# Designing a nanobody against MinC

The target is the septum formation inhibitor MinC from Clostridium, possibly a single domain of it: MRRTVRSGQIINYPGNIVIIGDVNAGSEIYADGNIIVLGALKGYAHAGFGGNSKAIVAAFYLQPEILQIANVMTRSPEGSDKPQYPEVARVKGGTIIVEPYLPNKFI

The starting nanobody, numbered sequentially along its chain, is: QVQLQESGGGLVQPGGSLRLSCAASGSTSGIDEMGWYRQAPGKQRELVAAIRKAGGALYADSVKGRFTISRDNAKNTVYLQMNSLKPEDTAVYYCTANDFLELKQYWGQGTQVTVSS

Structure prediction before any mutation:
């Protein structure tokens, strides 16, 4: 998908989603698989909505209102600055962990 | 804790209608998104419809125009009106609720919908 997802828009896909553009606050992305945003992710994102806890969410600027992977949720910290690097979110140990994207580490 | 109670499932003929209800009880102040998933035998669970507290609704393509999700925020109850039912709609339907304060998703125990002549 090559466009900005604007506030009030809802995207649902029974697979993996790659968005080339921004996902603005007030927008919602649902995917059965992974969600990859080549841009800022500021809205609500739910990867692995069928229960796949191995799904990931990644963005150049990962700033979601709420981020959900399978049945696990997290929220961006209040007052956090814009990320300085791409980040990847995944479930580890029953919680969502957000790490910087490091090319050799993500294989 | 939040408990979800589904009702309204059953057996219906093709072309018929059913209305599912799901009431949330317990510590419900943080509940925002509520919705319905379904799972047919041998298939993956899929999203059917979801609705935010503010009223924005989402539907799977397979049910658009036939199903309508609605909610009563005062009762923390979500409804799914299912019209023009088809055999492929046969599944166990699960209610879900997302608590955006506690960051938890809750699931009901499921209600069977069977569409058969």
């Amino acid at each position: 998908m090559r466009r900005t997802v604007r506030s009030g828009q809802i995207i649902n896909y029974p697979g993996n989603i790659v968005i080339i553009g921004d996902v603005n606050a007030g927008s919602e992305i649902y995917a059965d698989g992974n969600i990859i945003v080549l841009g800022a992710l500021k809205g609500y994102a739910h990867a692995g909505f069928g229960g796949n806890s191995k799904a990931i969410v990644a963005a150049f600027y990962l700033q979601p209102e709420i981020l959900q992977i399978a049945n696990v949720m997290t929220r961006s910290p209040e007052g956090s600055d814009k990320p300085q690097y791409p980040e990847v979110a995944r479930v580890k140990g029953g919680t969502i962990i957000v790490e910087p994207y490091l090319p050799n580490k993500f294989i | 804790q939040v408990q979800l109670q589904e009702s309204g499932g059953g057996l219906v003929q093709p072309g018929g209608s059913l209305r599912l209800s799901c009431a949330a009880s317990g510590s419900t102040s943080g509940i925002d998104e509520m919705g319905w998933y379904r799972q047919a035998p041998g298939k993956q669970r899929e999203l059917v419809a979801a609705i935010r507290k503010a009223g924005g609704a989402l539907y799977a393509d397979s049910v658009k125009g036939r199903f309508t999700i609605s909610r009563d925020n005062a009762k923390n109850t979500v409804y799914l009106q299912m019209n023009s039912l088809k055999p492929e709609d046969t599944a166990v339907y699960y209610c879900t609720a997302n608590d955006f304060l506690e960051l938890k998703q809750y699931w009901g125990q499921g209600t069977q919908v069977t569409v058969s002549s």

Every structure and binding outcome here is a computed prediction, and none has been measured.

## 1. R52K, N98L and F100V

For the R52K, N98L and F100V variant, predicted affinity declines sharply. In the starting design, our incumbent, CDR2's Arg52 forms a salt bridge with target Glu28. In CDR3, Asn98 hydrogen-bonds to target Gln68, and Phe100 rests on target Tyr44, Ile66 and Met73. The variant has no reliable pose, and we cannot separate the mutations' effects.

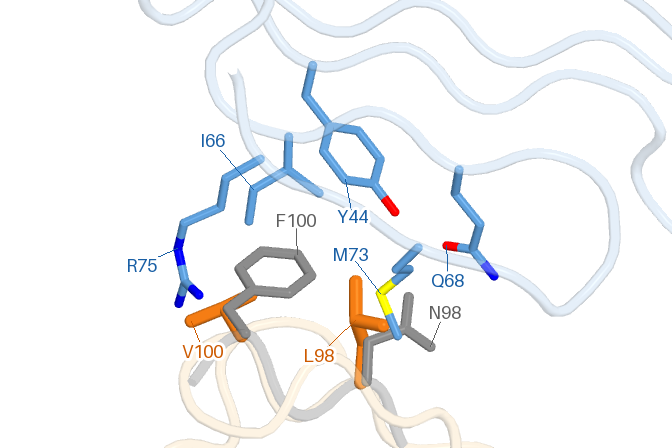
F100V and N98L near target Tyr44, Ile66, Gln68 and Met73, with old side chains gray, new ones orange and target residues blue. Here and below, any dashes link polar atoms that lie close in one sampled model; some don't hold up in repeat predictions, and the text doesn't count them.

## 2. A57W

Should A57W be adopted, the target is expected to be held far more weakly. Ala57, in CDR2, only grazes target Ile10. With tryptophan the binder cannot be placed confidently, perhaps because so large a ring does not fit.

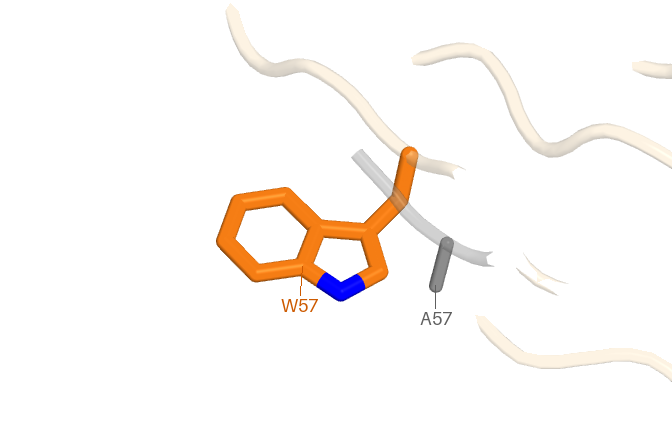
A57W, with no target residue near enough to draw.

## 3. F100A

F100A in the binder greatly weakens predicted binding. Phe100 covers target Tyr44, Ile66 and Met73 while its backbone hydrogen-bonds to target Arg75. Alanine yields no dependable pose. This isolated mutation suggests that the hydrophobic patch needs a substantial side chain.

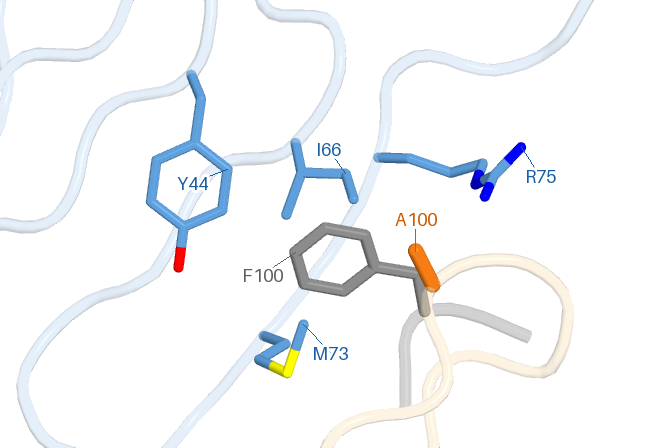
F100A beside target Tyr44, Ile66, Met73 and Arg75.

## 4. F100Y

Against the target, the F100Y variant is predicted to perform worse than the incumbent, though by less than F100A. Tyrosine keeps the ring, yet its pose is uncertain. The added hydroxyl may be awkward to bury against the hydrophobic patch.

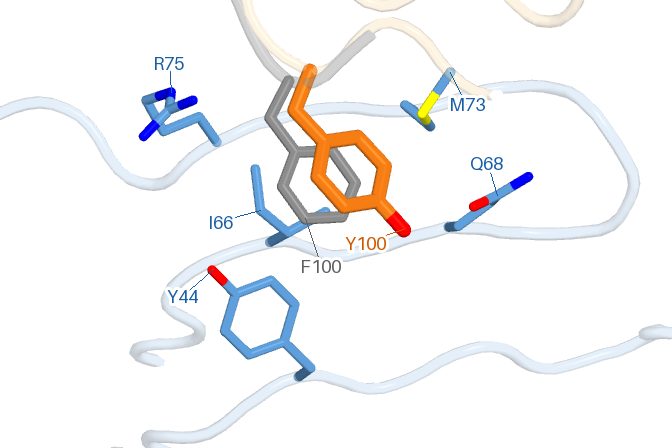
F100Y among target Tyr44, Ile66, Gln68, Met73 and Arg75.

## 5. R52N and L101S

The R52N and L101S variant is likely to bind much less avidly than the incumbent. Neutral asparagine cannot reproduce Arg52's salt bridge to target Glu28, whereas Leu101, in CDR3, merely brushes target Arg75. No clear pose emerges. Losing the positive charge in this setting is a plausible but unproven cause.

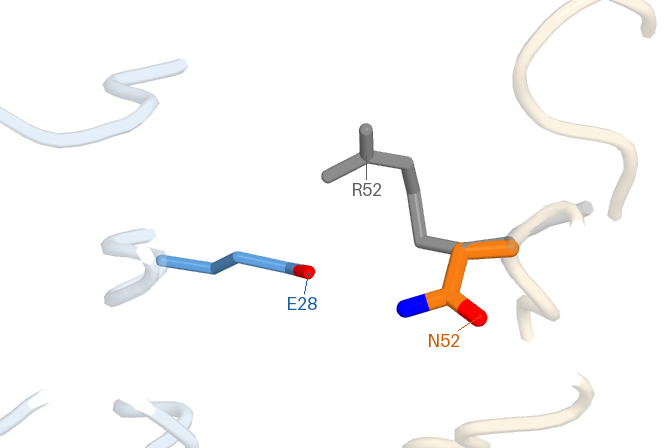
R52N near target Glu28, with the variant laid onto the earlier design's pose.

## 6. R52D

For the R52D variant, computed affinity declines steeply, and the pose is unresolved. Aspartate puts a negative charge where arginine paired with target Glu28. The binder's Glu33 already lies near that glutamate, so repulsion is a reasonable inference.

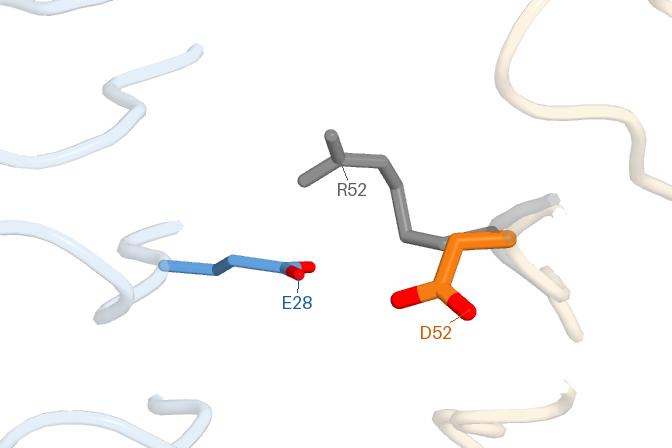
R52D near target Glu28, superposed on the earlier design's pose.

## 7. D99R

Should D99R be adopted, the predicted hold on the target becomes far weaker. Asp99, in CDR3, makes only glancing contact with target Met73, and the arginine variant has no trustworthy pose. That faint contact does not explain so large a loss.

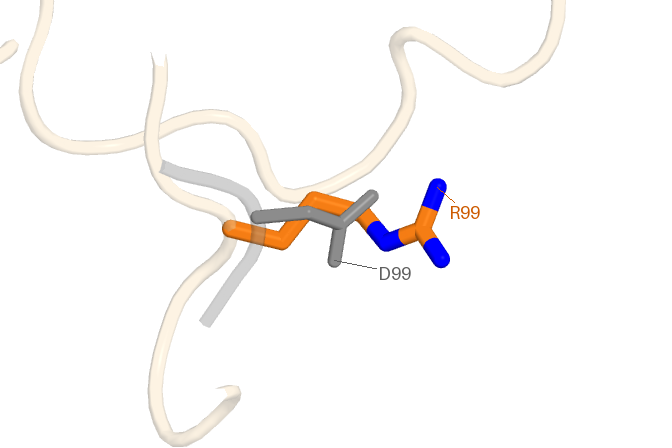
D99R on the earlier design's pose, with no target residue close enough to show.

## 8. R52Y and L58W

Together, R52Y and L58W greatly weaken modelled binding. The first removes the salt bridge to target Glu28. The second replaces a CDR2 leucine nestled against target Ile10, Asn12 and Tyr30. The binder's position becomes uncertain, and either lost charge or added bulk could be responsible.

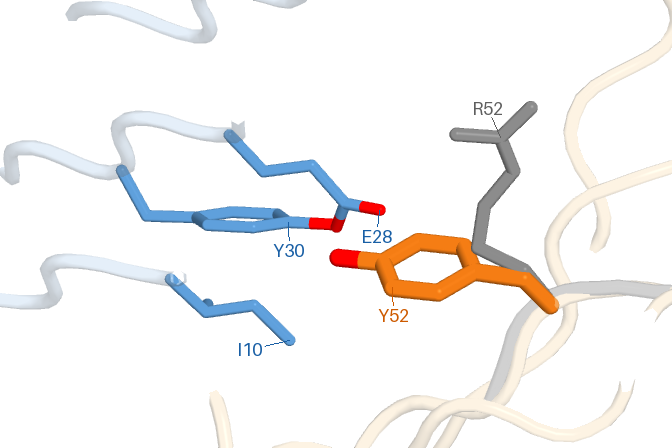
R52Y near target Ile10, Glu28 and Tyr30, laid onto the earlier design's pose.

## 9. Q105Y

The Q105Y variant is predicted to perform far worse than the incumbent. Gln105, in CDR3, lightly touches target Gln68, Ala70, Asn71 and Met73. Tyrosine gives no convincing pose, possibly because a rigid ring crowds a space that flexible glutamine can fit.

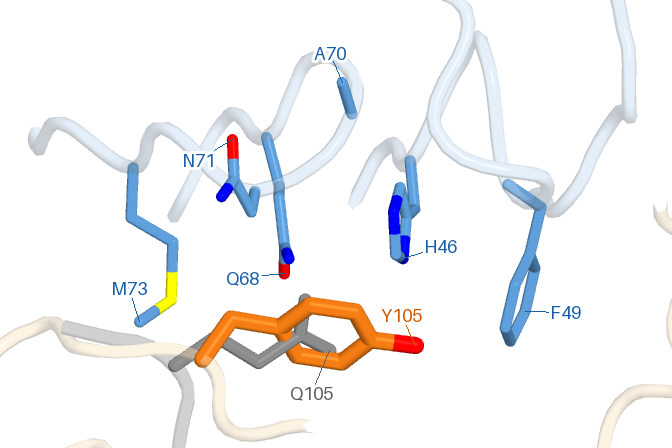
Q105Y near target His46, Phe49, Gln68, Ala70, Asn71 and Met73.

## 10. R52K, N98S and F100E

The R52K, N98S and F100E variant is expected to bind far less avidly, and it lacks a reliable pose. Lysine keeps the charge facing target Glu28, while serine may not reach target Gln68 as Asn98 does. Glutamate brings charge to Phe100's hydrophobic patch, a likely but not isolated cause. The starting design remains the incumbent.

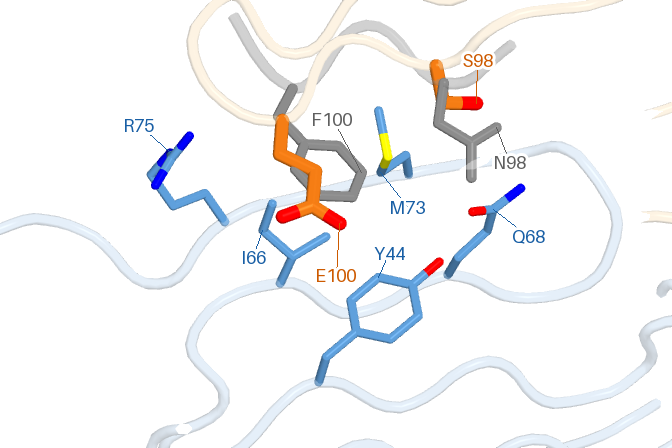
F100E and N98S near target Tyr44, Ile66, Gln68 and Met73.

## 11. L58I and L103F

For the L58I and L103F variant, predicted affinity declines. Leu58 sits against target Ile10, Asn12 and Tyr30, and CDR3's Leu103 against target Met73, Thr74 and Arg75. Both replacements are hydrophobic, yet the pose is doubtful, suggesting that shape matters at one or both sites.

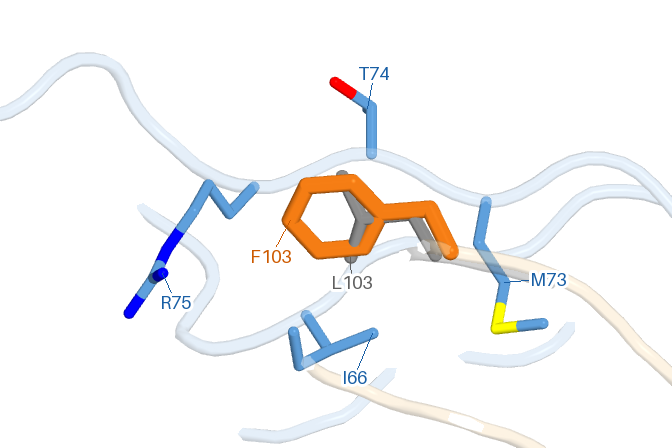
L103F beside target Ile66, Met73, Thr74 and Arg75.

## 12. D32Y, E33N and R52N

Should D32Y, E33N and R52N be adopted, the target is predicted to be held more tightly. This variant becomes the incumbent. In CDR1, Tyr32 hydrogen-bonds to target Glu28, where Asp32 had no steady contact. Asn33 keeps Glu33's hydrogen bond to target Tyr30 without placing a negative charge near Glu28. Asn52 trades the salt bridge to Glu28 for a hydrogen bond.

Recall that R52N also appears in variant 5, with both CDR1 acids present. Arginine may be needed mainly to offset their charge, although no single mutation here can be credited.

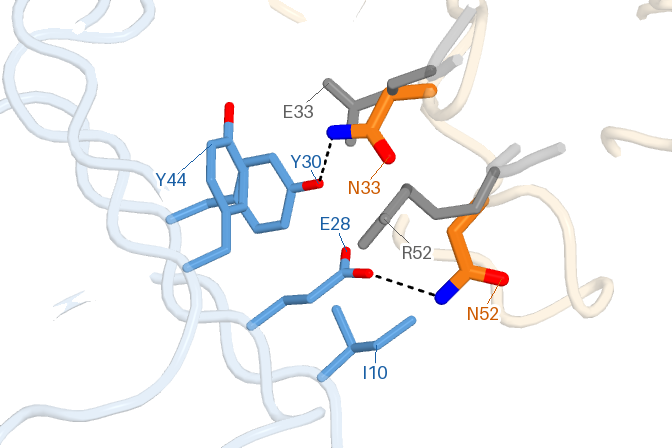
E33N and R52N near target Ile10, Glu28, Tyr30 and Tyr44.

## 13. F100T and L101I

F100T with L101I weakens predicted binding relative to the new incumbent. Thr100 keeps the backbone hydrogen bond to target Arg75 and the contact with Ile66, but loses target Tyr44 and Met73. Ile101 skims Arg75 just as leucine does. The missing ring is the likelier cause, consistent with F100A.

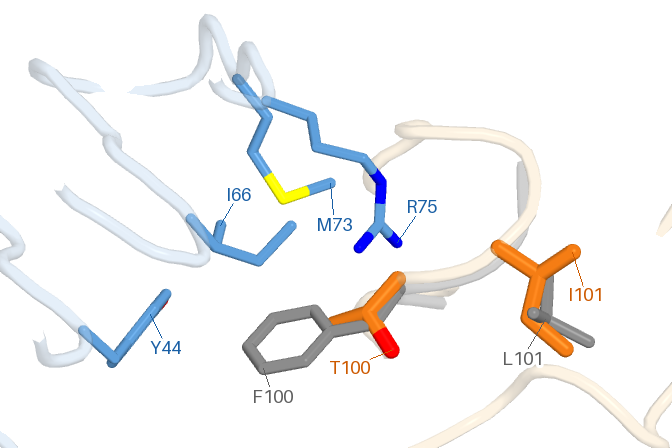
F100T and L101I near target Tyr44, Ile66, Met73 and Arg75.

## 14. L58Y, L101W and Q105W

The L58Y, L101W and Q105W variant is predicted to perform far worse than the incumbent. Large rings replace Leu58 beside target Tyr30, the peripheral Leu101, and Gln105, which now hydrogen-bonds to target Gln68. No pose is credible. Crowding would agree with Q105Y, but any of the mutations could contribute.

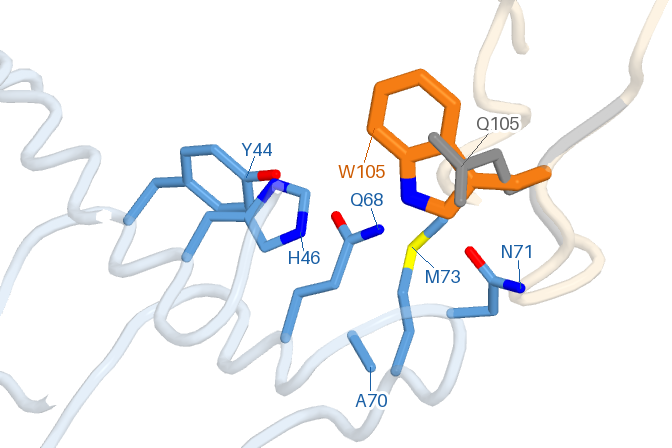
Q105W near target His46, Gln68, Ala70, Asn71 and Met73, superposed on the earlier design's pose.

## 15. A57T and L101S

The A57T and L101S variant is expected to bind more avidly, and both mutations are carried forward. Thr57 only grazes target Ile10, and Ser101 target Arg75, just as their predecessors do, so the contacts leave the gain unexplained. Serine's acceptance here supports suspecting R52N in variant 5.

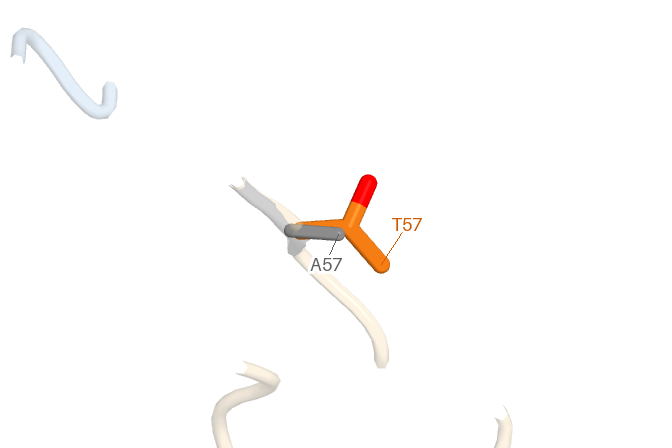
A57T, with no target residue within drawing range.

## 16. A54N

For the A54N variant, predicted affinity improves, making it the incumbent. Neither alanine nor asparagine at this CDR2 position touches the target steadily. An effect on loop conformation is conceivable, but the contacts offer no explanation.

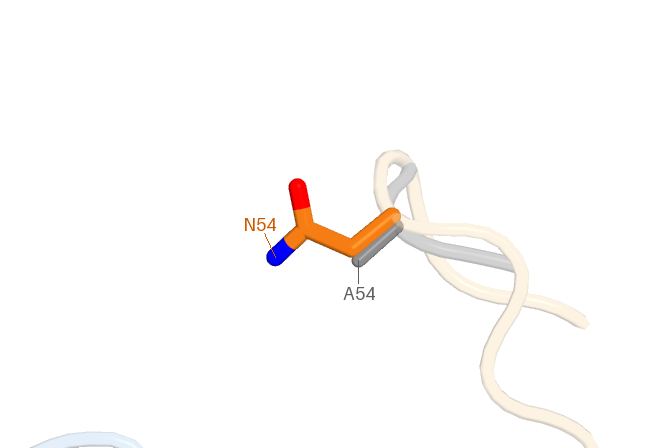
A54N, with no target residue near enough to appear.

## 17. L58N and F100Y

Should L58N and F100Y be adopted, the target is expected to be held much more weakly. Both add polarity, the first against target Ile10 and Tyr30, the second against target Tyr44, Ile66 and Met73. The pose is unreliable. F100Y is already unfavorable alone in variant 4, so the share due to L58N is unclear.

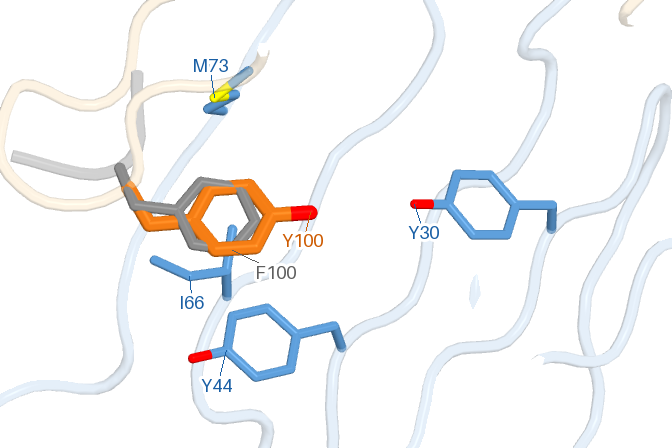
F100Y beside target Tyr30, Tyr44, Ile66 and Met73.

## 18. N98K, L103V and Q105S

N98K, L103V and Q105S together greatly weaken computed binding, leaving no settled pose. Lysine brings charge where Asn98 lies against target Met73, valine shortens the side chain facing target Thr74 and Arg75, and serine may fall short of Gln105's partner, target Gln68. Each could contribute.

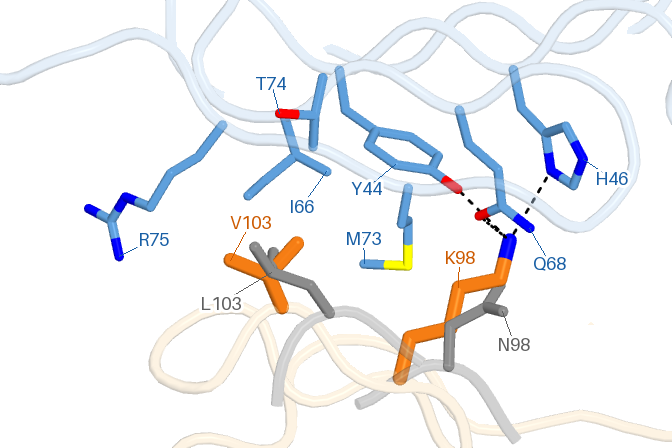
L103V and N98K near target Ile66, Gln68, Met73, Thr74 and Arg75.

## 19. Y59L and L103D

The Y59L and L103D variant is predicted to perform far worse than the incumbent, with no dependable pose. Tyr59, in CDR2, hydrogen-bonds to target Asn12 through its backbone, which leucine could also do in principle. Aspartate gives up Leu103's nonpolar contact with target Thr74 and Arg75. The nearby arginine evidently does not rescue this pair of mutations.

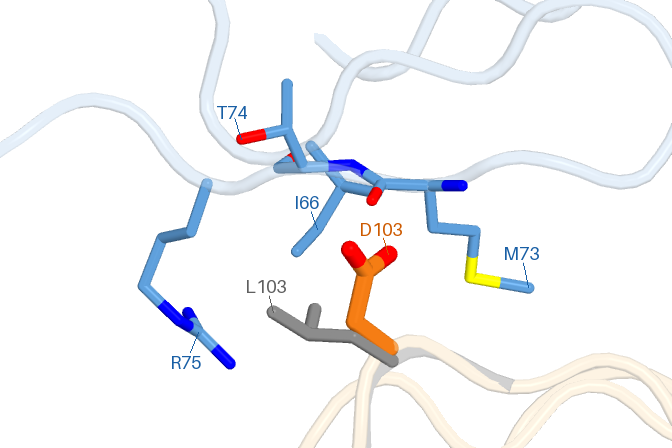
L103D near target Ile66, Met73, Thr74 and Arg75, laid onto the earlier design's pose.

## What the predictions favor

The best design is variant 16, carrying D32Y, E33N, R52N, A54N, A57T and L101S. Its predicted binding is far better than the starting design's, and its modelled interface is moderately confident.

Its sequence is: QVQLQESGGGLVQPGGSLRLSCAASGSTSGIYNMGWYRQAPGKQRELVAAINKNGGTLYADSVKGRFTISRDNAKNTVYLQMNSLKPEDTAVYYCTANDFSELKQYWGQGTQVTVSS

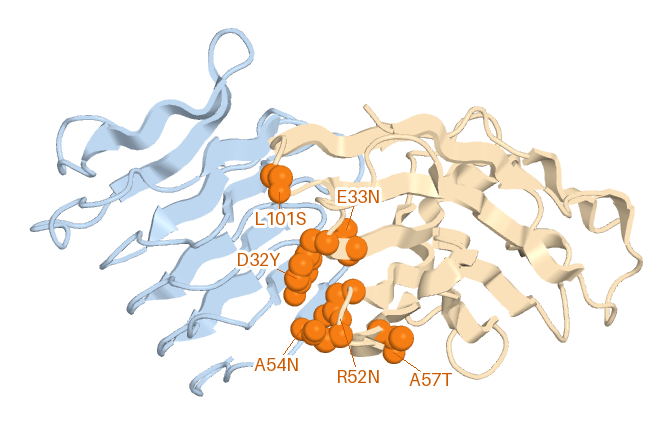
The final complex, with the target pale blue, the binder pale orange and side chains that differ from the start as orange spheres.

Around target Glu28 and Tyr30, the predictions favor neutral hydrogen-bonding side chains: the binder's Tyr32, Asn33 and Asn52, introduced together. Avoid negative charge here, and avoid removing Arg52 while the CDR1 acids remain.

On target Tyr44, Ile66 and Met73, they favor phenylalanine at binder position 100, whose backbone also bonds to target Arg75. Smaller, charged and hydroxyl-bearing replacements all fare worse. Leucine is preferred at binder position 58, against target Ile10, Asn12 and Tyr30, and at 103, against target Thr74 and Arg75, although both are only ever changed alongside other residues.

The binder's Asn98 rests on target Met73, Gln105 hydrogen-bonds to target Gln68, and the Tyr59 backbone bonds to target Asn12. Framework residues Tyr37 and Leu47, never mutated, lie against target Phe49, with Tyr37 also bonding to its backbone.

At the margins, the predictions favor small polar residues at binder positions 54, 57 and 101, for reasons the contacts do not reveal. They disfavor large rings at 57 and 105 and arginine at 99, so a light contact does not mean a position is free to change.